# Side-chain swaps in a minibinder against a Sphingorhabdus HPt domain-containing protein

The starting design is a 64-residue minibinder whose two helices lie against a mostly helical face of the target, an HPt domain-containing protein from Sphingorhabdus. All structures and outcomes here are predicted by a model, and none is measured in an experiment.

Target sequence: MKYDHDQLLMVRAELGELIEALAMTAYDANPLQFLMRLEQVRETAARHGLTAISEIAATFEAALQRFGAQGSRAVTDSFLSIMGDAVGIAHLHPAASEALLASVAIRLGG

Starting design: MAATRAGRRRARRELRELLLEAFAFFRREASKIFERRFGMSPAEVRRLADRSARPFREEIRALD

Modelled complex:
Amino acid sequence: MKYDHDQLLMVRAELGELIEALAMTAYDANPLQFLMRLEQVRETAARHGLTAISEIAATFEAALQRFGAQGSRAVTDSFLSIMGDAVGIAHLHPAASEALLASVAIRLGG
Amino acid sequence: MAATRAGRRRARRELRELLLEAFAFFRREASKIFERRFGMSPAEVRRLADRSARPFREEIRALD
């Protein structure tokens, strides 16, 4: 199914809310809920063809599995930061957001 | 075991090594994704990855 401009904006808003909920979850305190919410981000992004975001989420899962017990704070803070950039929170970093928007605009359906 | 001086030094060394490995993993993977999927220049990717890796650097410094 091709996405028009309004549908893409709604998907970005949905992902933004999921990422915000993830960021409010402390991995150290509740690793299972954190991983559940992270998988929800990955699956939602993959379902809508937002490949960069799904790749970041999958890499984040791999990092937590590999480094999570002792390195989880640095891993979570760093990956959440780039995931937020990838969703196109344009108002924070215009130059990086322009690259993100150009990449997203290349998708099918325009 | 972690209570001994030698045990604390070993644990700190092992954590530093793990954080350096995680930093390398993060920098490599983030750079690949942003360059490939977002078309960012190598300079832009380096700046983004270095800024976003600040938590790794802060935790590594705290171990010194």

Helix 1 of the binder runs from target Q70 and F67, past T59 and I82, to A52 and E55. It presents mostly hydrophobic side chains, and its R36 and R37 form salt bridges with target E55. Helix 2 returns along target D85, S78 and A74. Each round applies one or more swaps to the template, meaning the best design so far.

Round 1. Binder swap A22S, in helix 1, ranks far lower than the template. A22 rests against target F67, and with serine there the model cannot place the binder with confidence. A likely reason is that a hydroxyl pressed against an aromatic ring gives up water without finding a good hydrogen-bond partner. The template keeps A22.

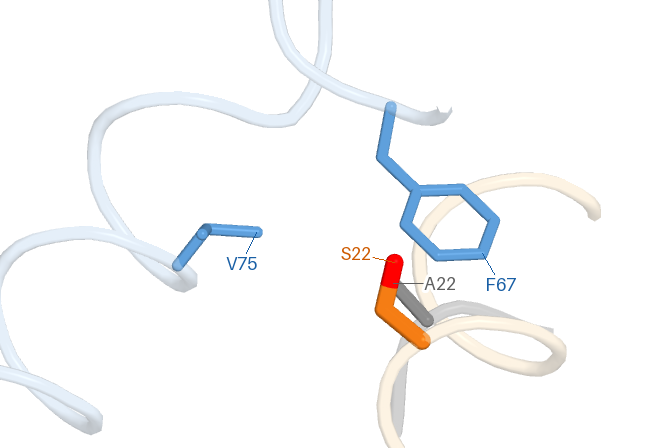
A22S laid onto the earlier design's pose near target F67 and V75, with the old side chain gray, the new one orange and target residues blue. In every panel, a dashed line is a polar contact in that particular model; some don't hold up in repeat predictions, and the text doesn't count them.

Round 2. F25K, in helix 1, is expected to hurt severely. The ring of binder F25 covers target T59, A63 and F67, whereas the lysine variant has no reliable docked position. A flexible, charged chain is probably a poor substitute for a broad ring on this largely nonpolar patch. F25 stays.

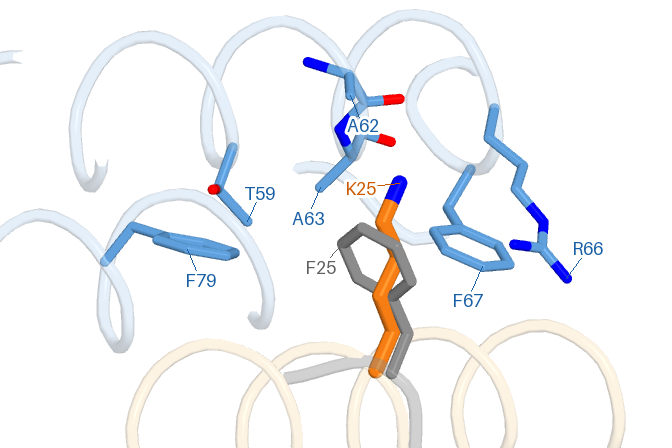
F25K laid onto the earlier design's pose, with target T59, A62, A63, R66, F67 and F79.

Round 3. For L18N, in helix 1, the predicted effect is positive. Leucine simply leans on target F67. Asparagine lies against both F67 and Q70 and hydrogen-bonds to their backbone, while binder L19 gains a contact with target G71. The target passes from helix into loop here, which plausibly leaves backbone groups free to pair with a short amide. L18N enters the template.

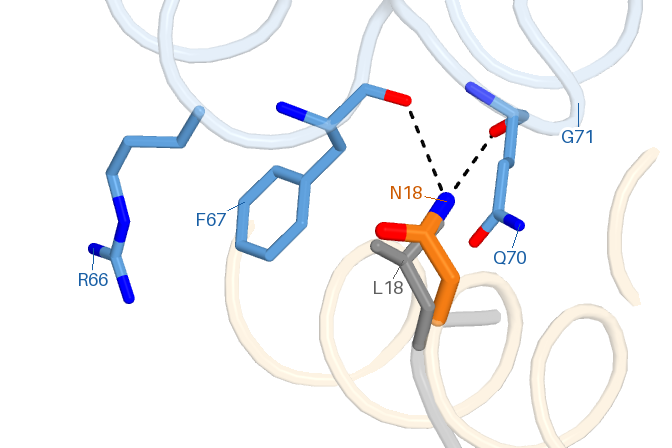
L18N beside target R66, F67, Q70 and G71.

Round 4. With F25Q, the design ranks far lower. In the current template, binder F25 contacts target T59, A63, F67 and F79; with glutamine, no dependable complex emerges. Glutamine is neutral, so lysine's charge is unlikely to be the whole explanation for round 2. Both swaps remove a large hydrophobic ring, which seems the common cause. The template is unchanged.

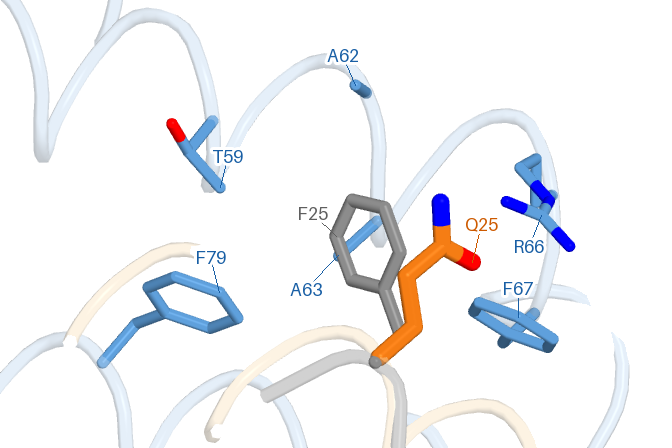
F25Q superimposed on the earlier design's pose, among target T59, A63, F67 and F79.

Round 5. F34I, late in helix 1, is expected to hurt. Binder F34 reaches across target I56, I82, D85, A86 and I89, while isoleucine only grazes I56 and I82. A new contact between binder S52 and target I82 does not make up the difference. Isoleucine is also hydrophobic, so the problem is probably its shorter reach and branched shape. F34 is retained.

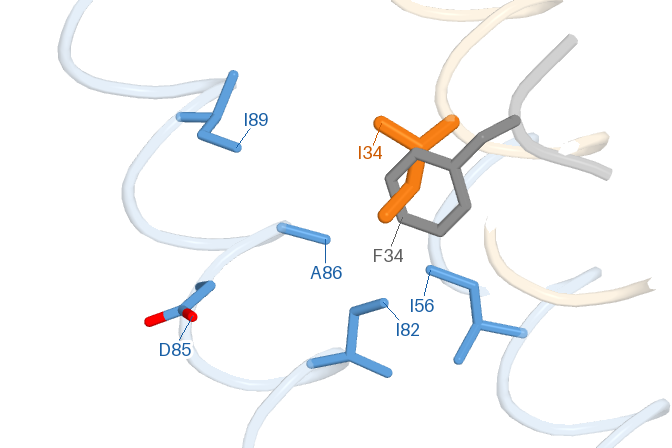
F34I with target I56, I82, D85, A86 and I89.

Round 6. The predicted effect of F26N, in helix 1, is strongly negative. Binder F26 sits against target S78, F79 and I82, and the variant's placement on the target is uncertain. A small polar amide presumably cannot replace the ring's cover of F79 and I82, even though the same residue suits binder position 18. The swap is dropped.

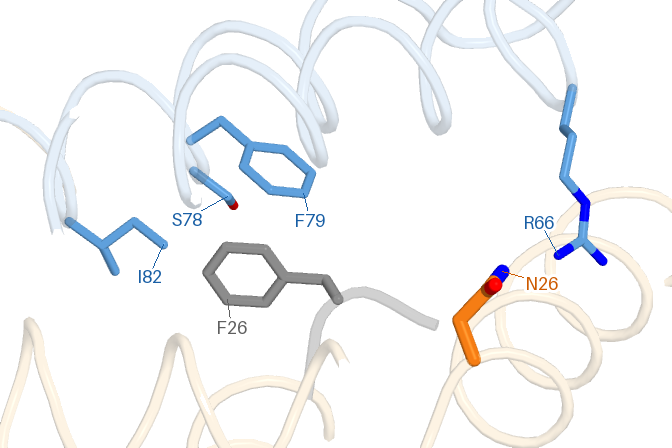
F26N laid onto the earlier design's pose, with target R66, S78, F79 and I82.

Round 7. A53M, in helix 2, ranks far below the template. Binder A53 makes only glancing contact with target S78, and the methionine variant yields no trustworthy pose. So light a contact does not explain the result, though the larger side chain may crowd the interface or disturb how the binder's helices meet. A53 stays.

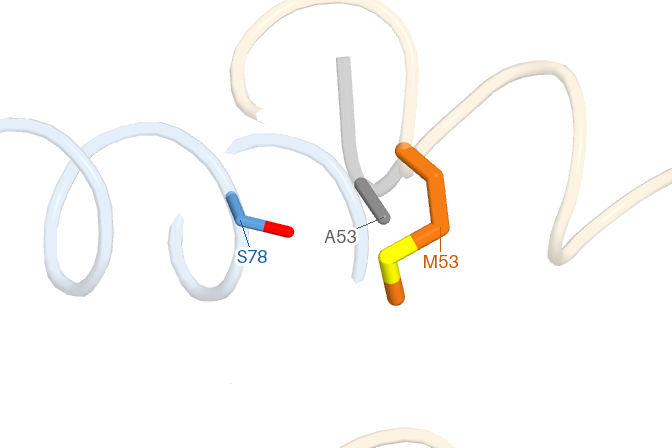
A53M next to target S78.

Round 8. S52N, in helix 2, is expected to help. Binder S52 hydrogen-bonds through its backbone to target S78. Asparagine keeps that bond, adds hydrogen bonds to target S81 and D85 and to the backbone of I82, and fits against S81 and I82. Its amide, which can both donate and accept, appears to reach polar partners that lie too far away for serine. S52N is carried forward.

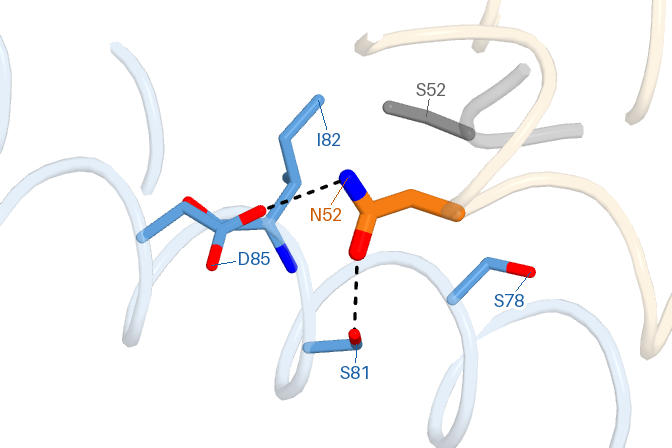
S52N with target S78, S81, I82 and D85.

Round 9. M1P, in the loop at the binder's N-terminus, has a strongly negative predicted effect. Neither methionine nor proline keeps up any contact with the target. Further along the chain, binder N18 loses its packing against target F67, but the contacts do not show why a distant swap should matter so much. The template keeps M1.

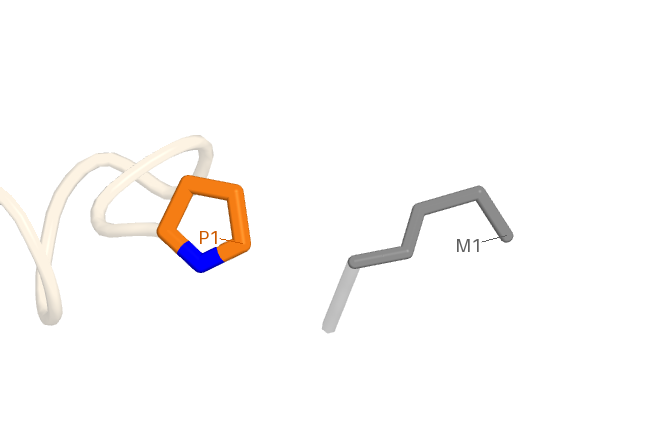
M1P with the old binder laid onto the new pose and no target residue close enough to draw.

Round 10. E44A, in helix 2, ranks higher than the template. Binder position 44 has no lasting contact with the target before or after, so direct contacts offer no explanation. Alanine favors helices and the swap removes a negative charge; either might contribute. E44A joins the template.

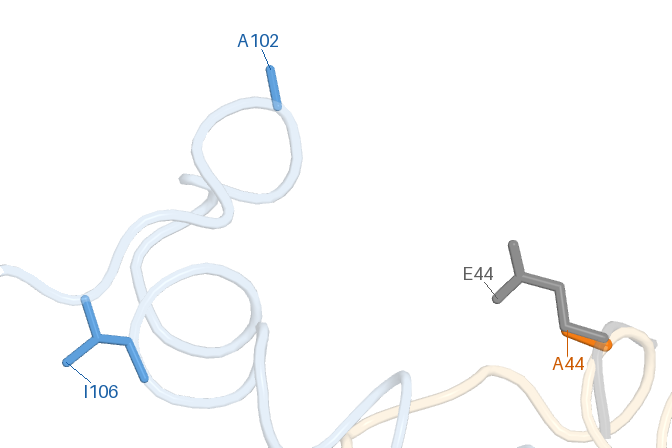
E44A with target A102 and I106.

Round 11. F25L is expected to hurt badly. Where binder F25 lies firmly on target T59, A63 and F67, leucine merely brushes those residues and F79. The salt bridge from binder R51 to target D85 is lost too, although binder M40 now meets target L101 and binder P55 meets target S78. Taken with the lysine and glutamine variants, this suggests that position 25 needs the size and flat face of the ring as well as its hydrophobicity. F25 remains.

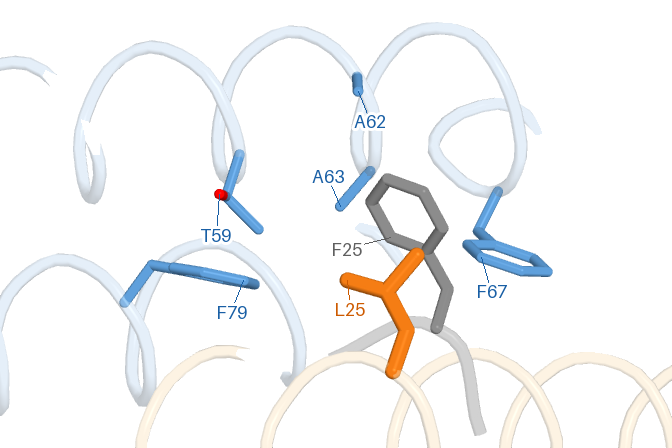
F25L among target T59, A62, A63, F67 and F79.

Round 12. A30M in helix 1, together with A49V and E59A in helix 2, has a positive predicted effect. Binder A30 hardly reaches target I82, whereas methionine extends over I56, T59, F79 and I82. Binder position 49 stays in faint contact with target I82. E59A gives up a hydrogen bond to the backbone of target A74 and most of its contact there. Elsewhere, binder P55 gains target S78, binder F34 loses target I89, and binder R51 loses its salt bridge to target D85. Methionine filling a hydrophobic gap is a plausible source of the gain, but no variant separates the three swaps. All three pass into the template.

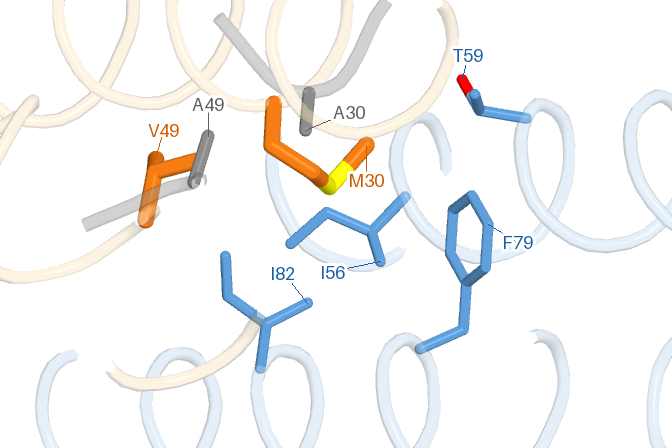
A30M and A49V with target I56, T59, F79 and I82.

Round 13. P55A, in helix 2, ranks about level with the template. Proline contacts target A74, D77 and S78, and alanine keeps A74 and D77. Binder N52 loses its backbone hydrogen bond to target S78, while binder R51 regains its salt bridge with target D85. These shifts may offset each other, or a small nonpolar residue may be all this spot needs. P55 stays.

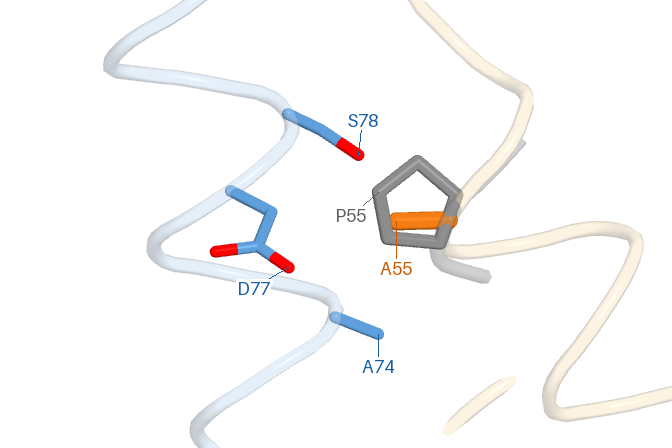
P55A beside target A74, D77 and S78.

Round 14. For E29D, in helix 1, the predicted effect is roughly neutral. Both side chains rest on target T59 and carry the same charge, so the contact seems to tolerate a chain one carbon shorter. The template keeps E29.

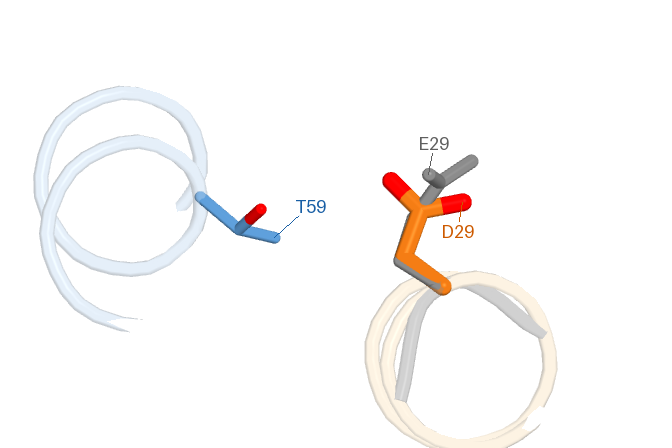
E29D next to target T59.

Round 15. E21Q, in helix 1, is expected to make little difference. Glutamate and glutamine both lie against target F67. The salt bridge that binder E21 makes with target R66 in the starting design is already absent from the template, which may be why removing the charge costs so little. E21 is retained.

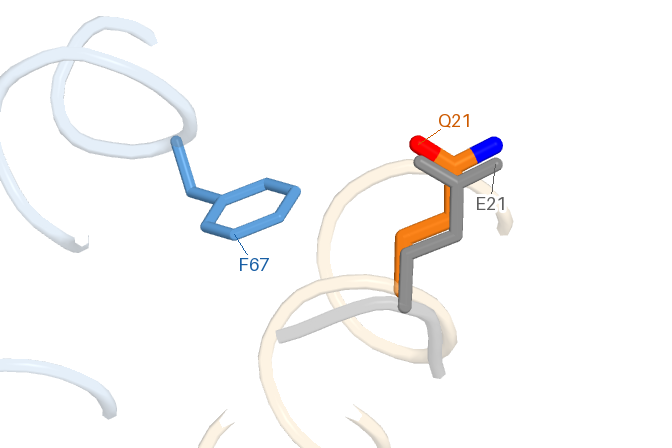
E21Q next to target F67.

Round 16. With F26L, the design ranks lower. Leucine preserves the contacts with target F79 and I82 but no longer reaches S78. Helix 2 also loses contacts: binder L48 with target D85, binder P55 with target S78, and the hydrogen bond from binder N52 to the backbone of target I82. Binder R51 recovers its salt bridge with target D85. The setback is milder than with asparagine, suggesting that a smaller hydrophobic residue does part of the ring's job. F26 stays.

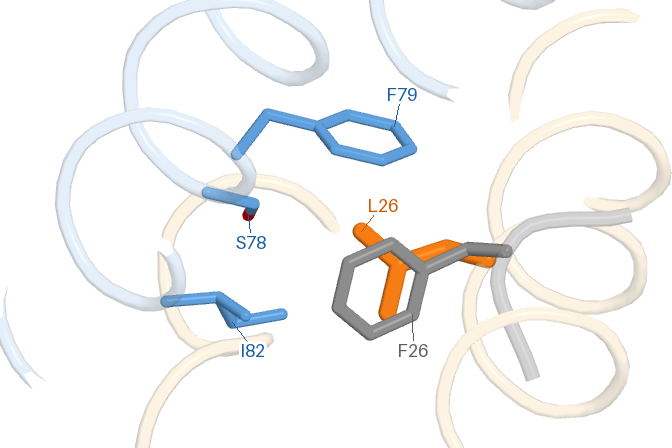
F26L with target S78, F79 and I82.

The best design overall is the template from round 12, carrying L18N, A30M, E44A, A49V, S52N and E59A. It ranks far higher than the starting design, and its interface is predicted with confidence.

Final design: MAATRAGRRRARRELRENLLEAFAFFRREMSKIFERRFGMSPAAVRRLVDRNARPFREAIRALD

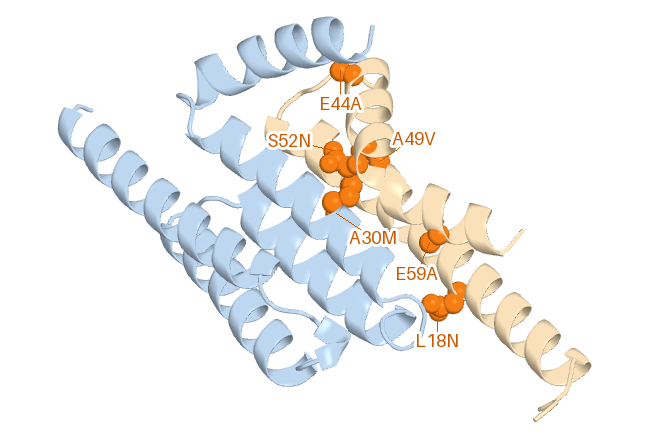
The whole final complex, with the target pale blue, the binder pale orange and the side chains that differ from the start as orange spheres.

Against this target, the predictions favor an aromatic core on binder helix 1: F25 over target T59, A63 and F67; F26 over target S78, F79 and I82; and F34 over target I56, I82 and A86. Binder M30 adds to this core, though it is favored only as part of a set with V49 and A59. Binder I33, F38 and F56, and the salt bridges from R36 and R37 to target E55, also line the modelled interface but are untested.

Beside the core, the predictions favor asparagine where hydrogen-bond partners are in reach: binder N18 at the backbone of target F67 and Q70, and binder N52 at target S81, I82 and D85. Alanine is preferred to glutamate at binder position 44 for unclear reasons, and positions 21, 29 and 55 tolerate the modest swaps tried. On the binder, the predictions argue against polar residues at 25 and 26, smaller aliphatic replacements for the rings at 25, 26 and 34, serine at 22, methionine at 53 and proline at 1.